Redesigning a minibinder for a cytochrome P460 family protein

The target was a cytochrome P460 family protein from an unclassified Paraburkholderia.

Target sequence: MVLLLSAASQAAIAGGESPIYGVTIPQGYREWQMIAPAAEAAPLDELRVVLGNPLAIKAIKNATQPFPDGTILVKLAYKKKQSDDFAPATVPGEPTTVQVMVKDSRRYASTGGWGFGRFINGVPADLAQHQTCFACHAARVKDRDYVFTRYAP

Starting binder sequence: GEISEEEFEEALEELRSELKKRGVEISEADVRKLLKAYLEFLEEHGLEIENSMAILAKSYAETAGQ

The predicted pose of the binder on its target:
């Protein structure tokens, strides 16, 4: 289905589907459980947290691979910011991206069963950025069903 | 089509340079895996390289940092 080419182009872009994969930001994902946090040093200087829907949480706790169809992972990324309240603490600053992975083995057979979405201020990033997603995962974590994150106890 | 070995090595050198600019440490073997996977993805989906290796390097730095 295919009508994102028409008069709704701005609305589809603003809250729409990722190029190539058709992935959207999942409704209610901010209520999902945390899988793990992560921090990346300069120059990117980000704090990140990965959330998972119930299927994702069950699978990652049980080390189930491949992840079952219906698994959704969401990564929230933020710039690092020195805490205004306690100088030694680093806390989230401005949000940078929301990144989504959706497992659907039929739909995404060519990319290990995963569809990808990268969003900036709720808007899908462009085609060029979405062309890179799978390669980055395949290069490093093909043997972990293309998933970098590990469950933080 | 397919790209020549010379074109592949040129893209690889550009990718390596872009990764170095971003402070990304990556082995020669892994840089080759990354470029190979990217080019195979483009070919499988009938897509063309529209930008330099900078976008791939940026995406890798963001993704591999988890």
């Amino acid at each position: 289905m295919v009508l994102l080419l028409s008069a709704a182009s701005q609305a589809a872009i603003a809250g729409g589907e990722s190029p190539i994969y058709g992935v959207t930001i999942p409704q209610g994902y901010r209520e999902w459980q945390m899988i793990a946090p992560a921090a990346e040093a300069a120059p990117l200087d980000e704090l990140r947290v990965v959330l998972g829907n119930p299927l994702a949480i069950k699978a990652i706790k049980n080390a189930t691979q491949p992840f079952p169809d219906g698994t959704i992972l969401v990564k929230l990324a933020y710039k690092k910011k020195q805490s205004d309240d306690f100088a030694p603490a680093t806390v989230p600053g401005e949000p940078t991206t929301v990144q989504v992975m959706v497992k659907d083995s039929r739909r995404y057979a060519s990319t290990g069963g995963w569809g990808f979405g990268r969003f900036i201020n709720g808007v899908p990033a462009d085609l060029a950025q979405h062309q890179t997603c799978f390669a980055c995962h395949a290069a490093r974590v093909k043997d972990r069903d293309y998933v970098f994150t590990r469950y933080a106890p | 089509g397919e790209i020549s070995e010379e074109e592949f090595e040129e893209a690889l050198e550009e990718l390596r340079s872009e990764l170095k600019k971003r402070g990304v440490e990556i082995s020669e073997a892994d840089v080759r895996k990354l470029l190979k996977a990217y080019l195979e993805f483009l070919e499988e989906h009938g897509l063309e390289i529209e930008n330099s290796m900078a976008i791939l390097a940026k995406s890798y730095a963001e993704t591999a940092g988890q």

All structures and effects on binding described here were predicted by a computer model, and none was measured in a laboratory.

1. I3V + T63S was applied to the starting binder, which served as the reference, meaning the best design so far. Binder Ile3 had no stable target contact, while Thr63, in helix 3, nestled against the target's Cys136, His137 and Phe148. Predicted affinity fell sharply, and the swaps were dropped. Val3 stayed clear of the target, and Ser63 kept only Phe148. Serine lacks threonine's methyl group, so it probably left this niche underfilled.

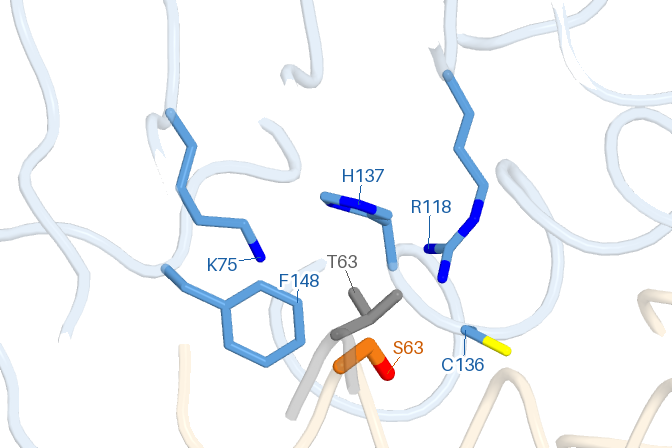
T63S is shown with the old side chain in gray, the new one in orange, and target residues including Cys136, His137 and Phe148 in blue. These views use one predicted model apiece and draw its polar contacts as dashes; the description keeps to bonds found in a majority of the models.

2. Y38N + L56N changed binder Tyr38, which lay against target Gln131 and Thr132, and Leu56, which also met Thr132. The pair was computed to be strongly unfavorable and was discarded. The model could not place this binder reliably, so its contacts were unknown. Small polar asparagines may have stripped away needed hydrophobic bulk, though neither swap could be blamed individually.

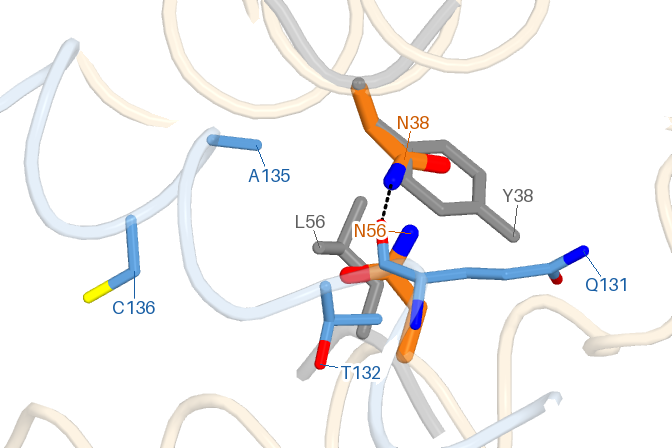
Y38N + L56N is shown with target Gln131, Thr132, Ala135 and Cys136.

3. Y60F + T63D altered helix 3. Binder Tyr60 touched target Cys136 and Arg140 and hydrogen-bonded to the latter, while Thr63 met Cys136, His137 and Phe148. Predicted binding was reduced, so the reference stood. Phe60 kept both neighbors but lost the hydrogen bond. Asp63 traded threonine's contacts for a hydrogen bond to target Gln99 and a salt bridge with Arg118. Charged groups pay a price for shedding water, and the new polar links apparently did not cover the losses.

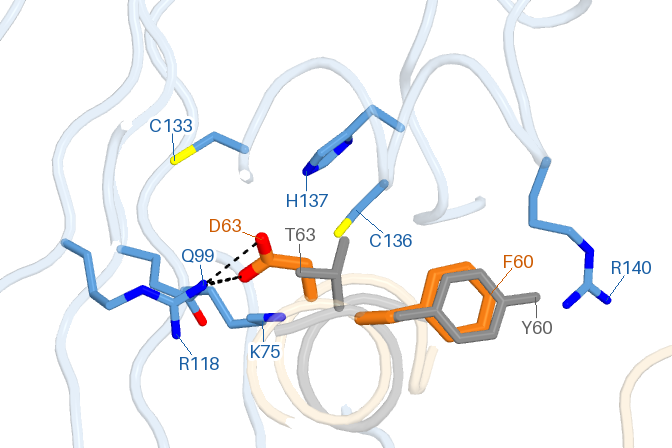
Y60F + T63D appears among target residues including Gln99, Arg118, Cys136 and Arg140.

4. E48Q + S59Q replaced binder Glu48, a loop residue that grazed target Gln131, and Ser59, which sat against Thr132 and hydrogen-bonded to it. The design came out far behind in the prediction and was set aside. Gln48 still only grazed Gln131. Gln59 stayed against Thr132 but bonded to target Arg118 and Gln129 instead, and binder Ala64 lost touch with Phe148. The longer side chain may have disturbed the seating of helix 3.

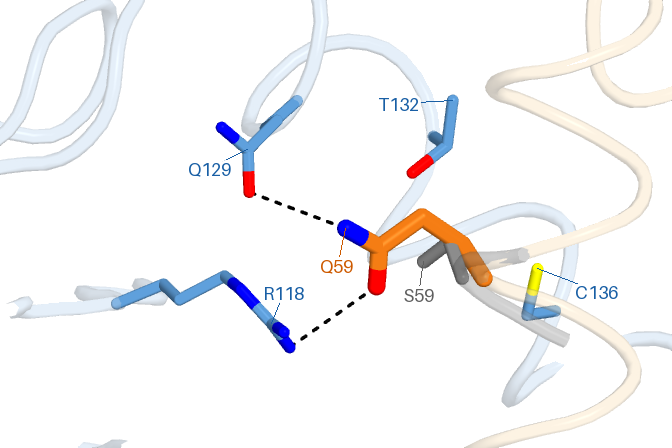
S59Q is drawn with target Arg118, Gln129, Thr132 and Cys136.

5. L47F changed a leucine in the binder loop between helices 2 and 3, where it touched only target Gln131. Predicted affinity rose, and this design became the reference. Phe47 kept Gln131 and also reached target Ile20 and Leu127. The broad aromatic ring likely covered a hydrophobic patch that leucine had left exposed.

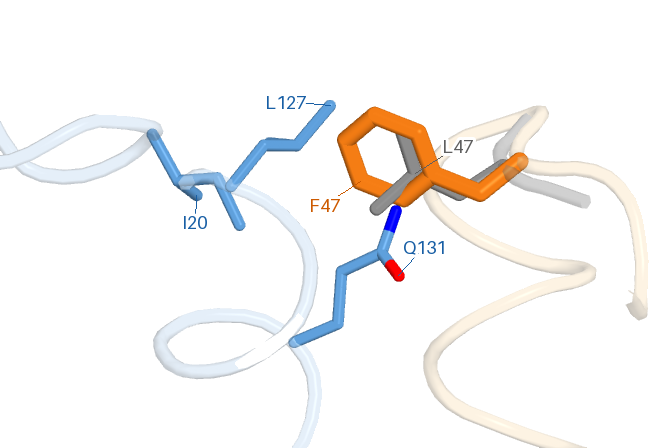
L47F is shown beside target Ile20, Leu127 and Gln131.

6. F47K + A64K put lysines in place of binder Phe47, with its contacts to Ile20, Leu127 and Gln131, and Ala64, which rested on target Phe148. Predicted binding was greatly reduced, and neither swap was kept. Lys47 merely brushed Leu127 and Gln131, while Lys64 gave up Phe148 and made a backbone hydrogen bond with target Arg48. Both sites present nonpolar surfaces, probably a poor match for charged side chains.

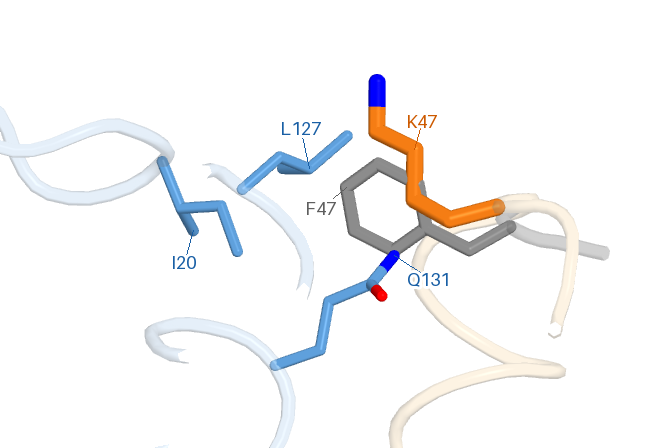
F47K is shown beside target Ile20, Leu127 and Gln131.

7. L42Y + I55W enlarged binder Leu42, which contacted target Gln131, and Ile55, which contacted Ala128 and Gln129. Together they were expected to reduce affinity substantially, leaving the reference as it was. Trp55 found no new partners, and Tyr42 hardly reached Gln131. Hydrogen bonds to Gln131 formed elsewhere, but binder Phe47 lost its close fit against that residue and Ile20. The extra bulk may have nudged the binder out of position.

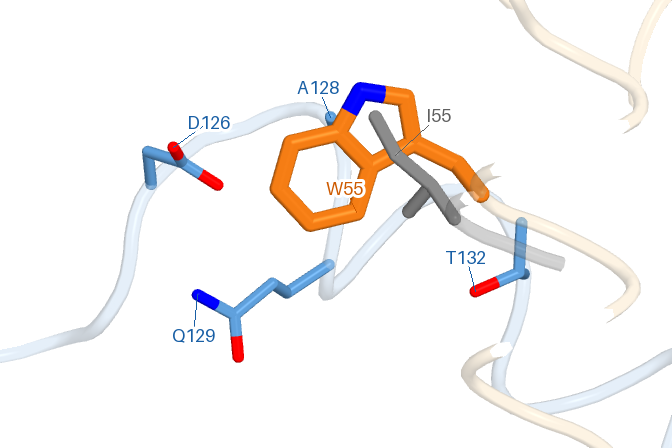
I55W appears with target Asp126, Ala128, Gln129 and Thr132.

8. K33M + S59W involved binder Lys33, in faint contact with target Ala139, and Ser59, the hydrogen-bond partner of Thr132. The combination was computed to be unfavorable and was not retained. Met33 settled against Ala139, and Trp59 spread over target Arg118, Gln129 and Thr132. However, the bond to Thr132 vanished, as did a backbone hydrogen bond from binder Gly65 to target Arg48. Those losses possibly outweighed the added surface.

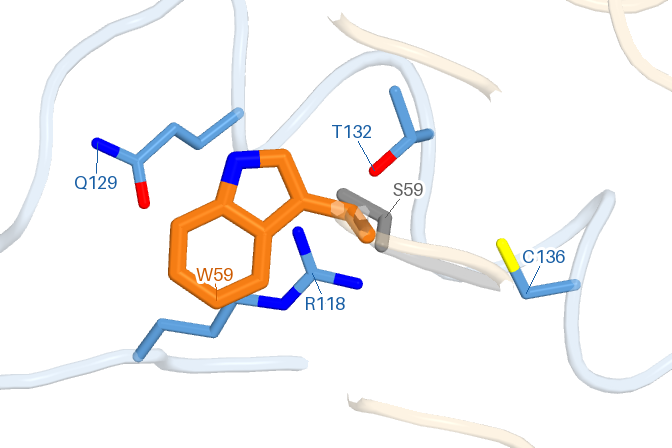
S59W is drawn with target Arg118, Gln129, Thr132 and Cys136.

9. F41W + S59L paired another swap at the serine facing Thr132 with one at binder Phe41, which sat among target Ile20, Tyr21, Thr111, Gln131 and Phe134. Predicted affinity fell steeply, and both were dropped. Trp41 lost Tyr21 and Thr111, suggesting that its larger ring fitted the pocket poorly. Leu59 touched target Arg118 and Thr132 but had no hydroxyl for hydrogen bonding. Either change could have driven the result.

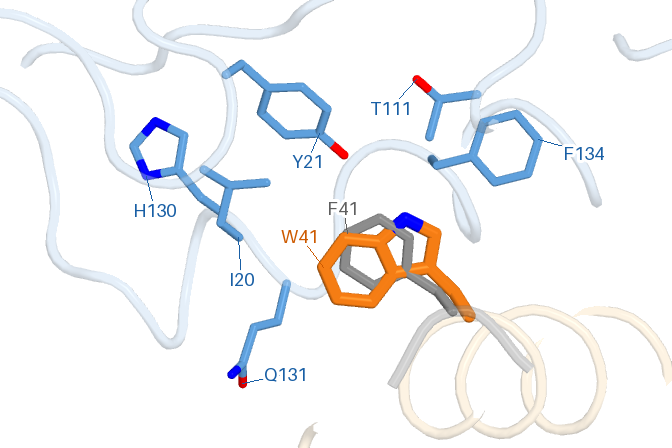
F41W is shown among target residues including Ile20, Tyr21, Thr111 and Phe134.

10. R22Y + A64I changed binder Arg22, in helix 1, which skimmed target Pro43, and Ala64, next to Phe148. This design came out ahead in the prediction and became the reference, with Phe47 still in place. Tyr22 lay against target Pro43 and Leu44, and Ile64 retained Phe148. Binder Lys58 also gained contact with Leu44, although Asp30 lost its salt bridge to target Arg140. Better nonpolar coverage was a plausible cause, with the credit unresolved between the swaps.

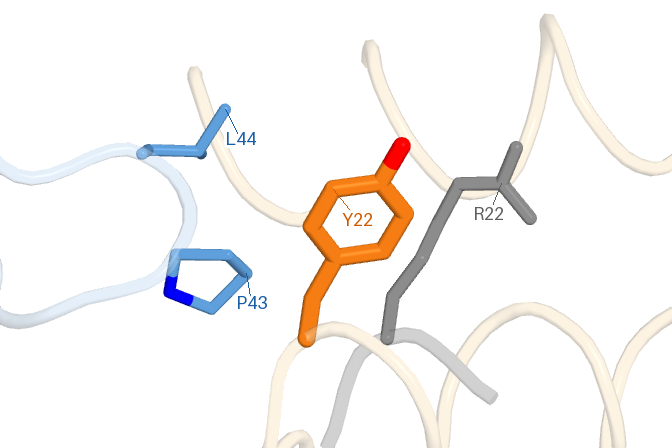
R22Y appears next to target Pro43 and Leu44.

11. Y60Q removed the binder tyrosine that leaned on target Cys136 and Arg140 and hydrogen-bonded to the arginine. Predicted binding was severely reduced, so tyrosine stayed. Gln60 held only Cys136, and new contacts from binder Gln66 to target Lys75 and Thr149 did not compensate. Tyrosine's flat ring and far-reaching hydroxyl probably suited Arg140 in a way glutamine could not.

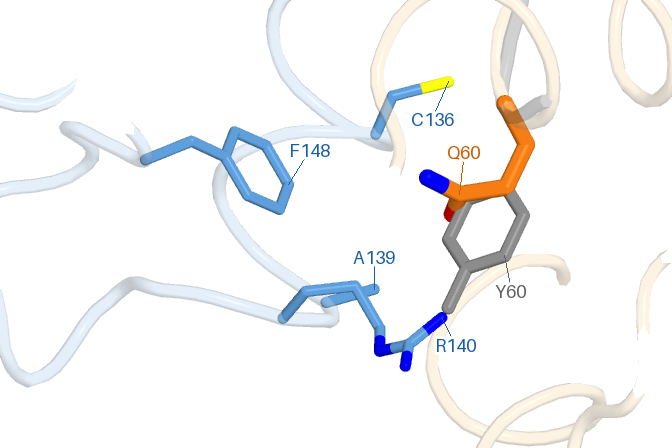
Y60Q is drawn with target Cys136, Ala139, Arg140 and Phe148.

12. F41L + E44V modified helix 2, where binder Phe41 filled the pocket around target Ile20, Tyr21 and Phe134, and Glu44 lightly touched Ser110. Predicted affinity fell, and the reference was unchanged. Leu41 made only glancing contact with Tyr21, Thr111 and Phe134, and Val44 had no lasting partner. With the earlier tryptophan, this suggested a pocket matched to phenylalanine, although position 41 was never changed alone.

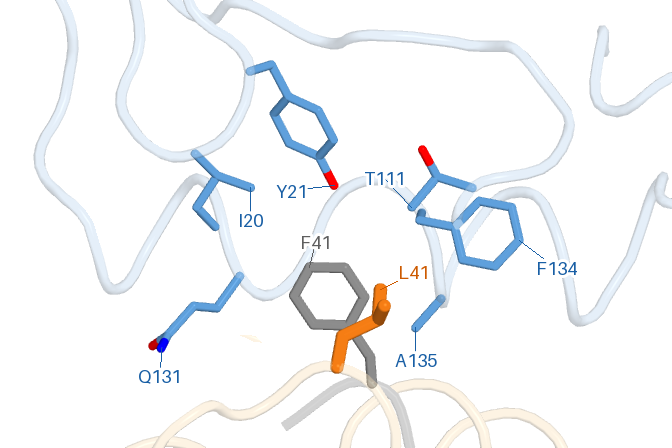
F41L is shown among target residues including Ile20, Tyr21, Thr111 and Phe134.

13. G23R + A37L replaced binder Gly23, a loop residue without a regular target partner, and Ala37, which touched target Ala135 from helix 2. The pair was expected to enhance affinity and joined the reference. Arg23 lay along target Pro43 and hydrogen-bonded to the backbone of Ala42. Leu37 covered Ala135, Ala138 and Ala139, whose small side chains likely left room for a larger hydrophobic neighbor. Either swap, or both, may have helped.

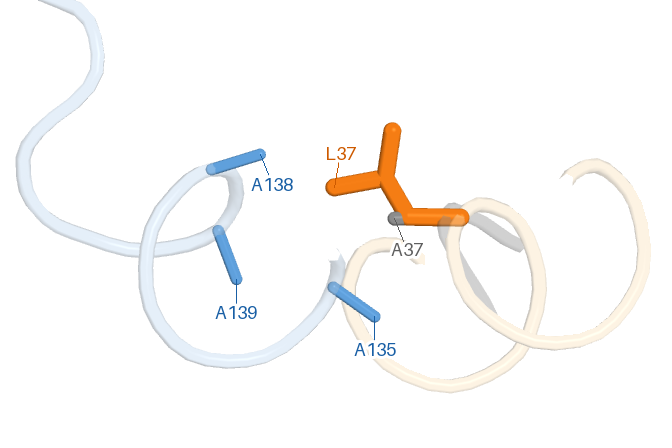
A37L appears with target Ala135, Ala138 and Ala139.

14. T63F placed a ring where binder Thr63 met target Cys136, His137 and Phe148. It came out behind in the prediction, and threonine was retained. Phe63 kept those partners and added Cys133, but binder Arg23 and Lys33 lost hydrogen bonds to the target backbone, and Lys58 parted from target Leu44. Accommodating the ring may have shifted the binder at the expense of distant contacts.

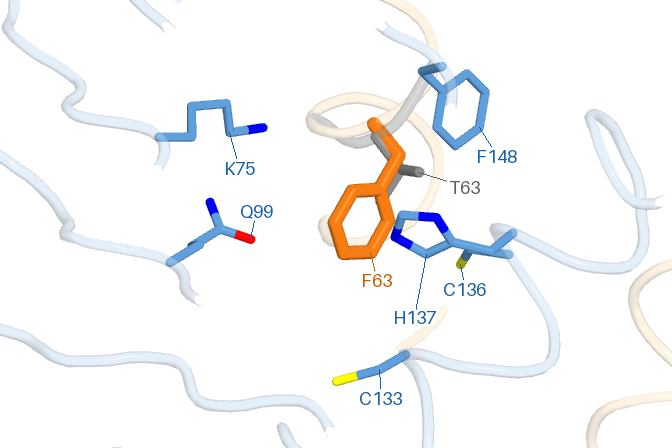
T63F is drawn with target residues including Cys133, Cys136, His137 and Phe148.

15. I3V, now on its own, shortened a residue near the binder's N-terminus that had no persistent target contact. Predicted binding was essentially unchanged, and the reference kept Ile3. Val3 likewise stayed off the interface. This pointed to T63S as the likely cause of the first design's large drop, although the background sequence had since changed.

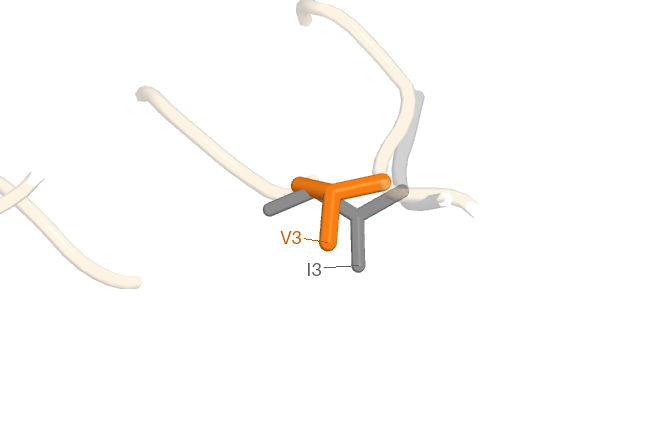
I3V is shown with no target residue near enough to draw.

16. L34E introduced a charge at binder Leu34, which rested against target Ala135, Cys136 and Ala139 from helix 2. The swap was computed to be highly unfavorable and was rejected. Glu34 lost Ala139, and hydrogen bonds from binder Arg23, Lys33 and Gly65 to the target disappeared. A carboxylate was probably costly to bury against such a nonpolar surface.

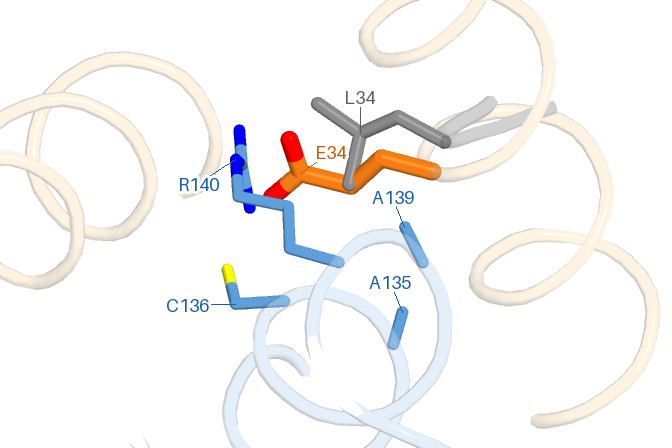
L34E appears with target Ala135, Cys136, Ala139 and Arg140.

The best overall was design 13, carrying R22Y + G23R + A37L + L47F + A64I. It came out far ahead of the starting binder in the prediction, and its interface was modelled with confidence.

Final binder sequence: GEISEEEFEEALEELRSELKKYRVEISEADVRKLLKLYLEFLEEHGFEIENSMAILAKSYAETIGQ

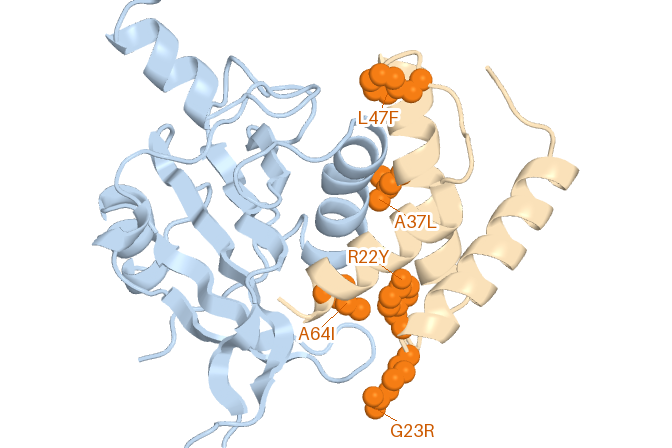
The final complex is shown with the target in pale blue, the binder in pale orange, and side chains that differ from the start as orange spheres.

For this target, the predictions favored nonpolar coverage of the helical stretch from Leu127 to Arg140. On the binder, that meant leucines at 34 and 37 against the target's alanines, phenylalanine at 41 in the pocket by Tyr21 and Phe134, and phenylalanine at 47 over Ile20 and Leu127. Binder Tyr38 and Leu56 were best left in place as a pair, as were Leu42 and Ile55. At the edges, the favored designs set Tyr22 and Arg23 against the target's Pro43 loop and Ile64 against Phe148, though these, like Leu37, arrived in paired swaps.

Along binder helix 3, the predictions favored a precise fit: a small hydrogen-bonding serine at 59 facing Thr132, tyrosine at 60 facing Arg140, and threonine at 63 over smaller, charged or aromatic alternatives. They disfavored designs with charges on nonpolar patches (34, 47 and 64) or larger rings at sites that seemed already filled (41, 42, 55, 59 and 63). Added bulk tended to improve predicted binding where it reached uncovered target surface while preserving the central contacts.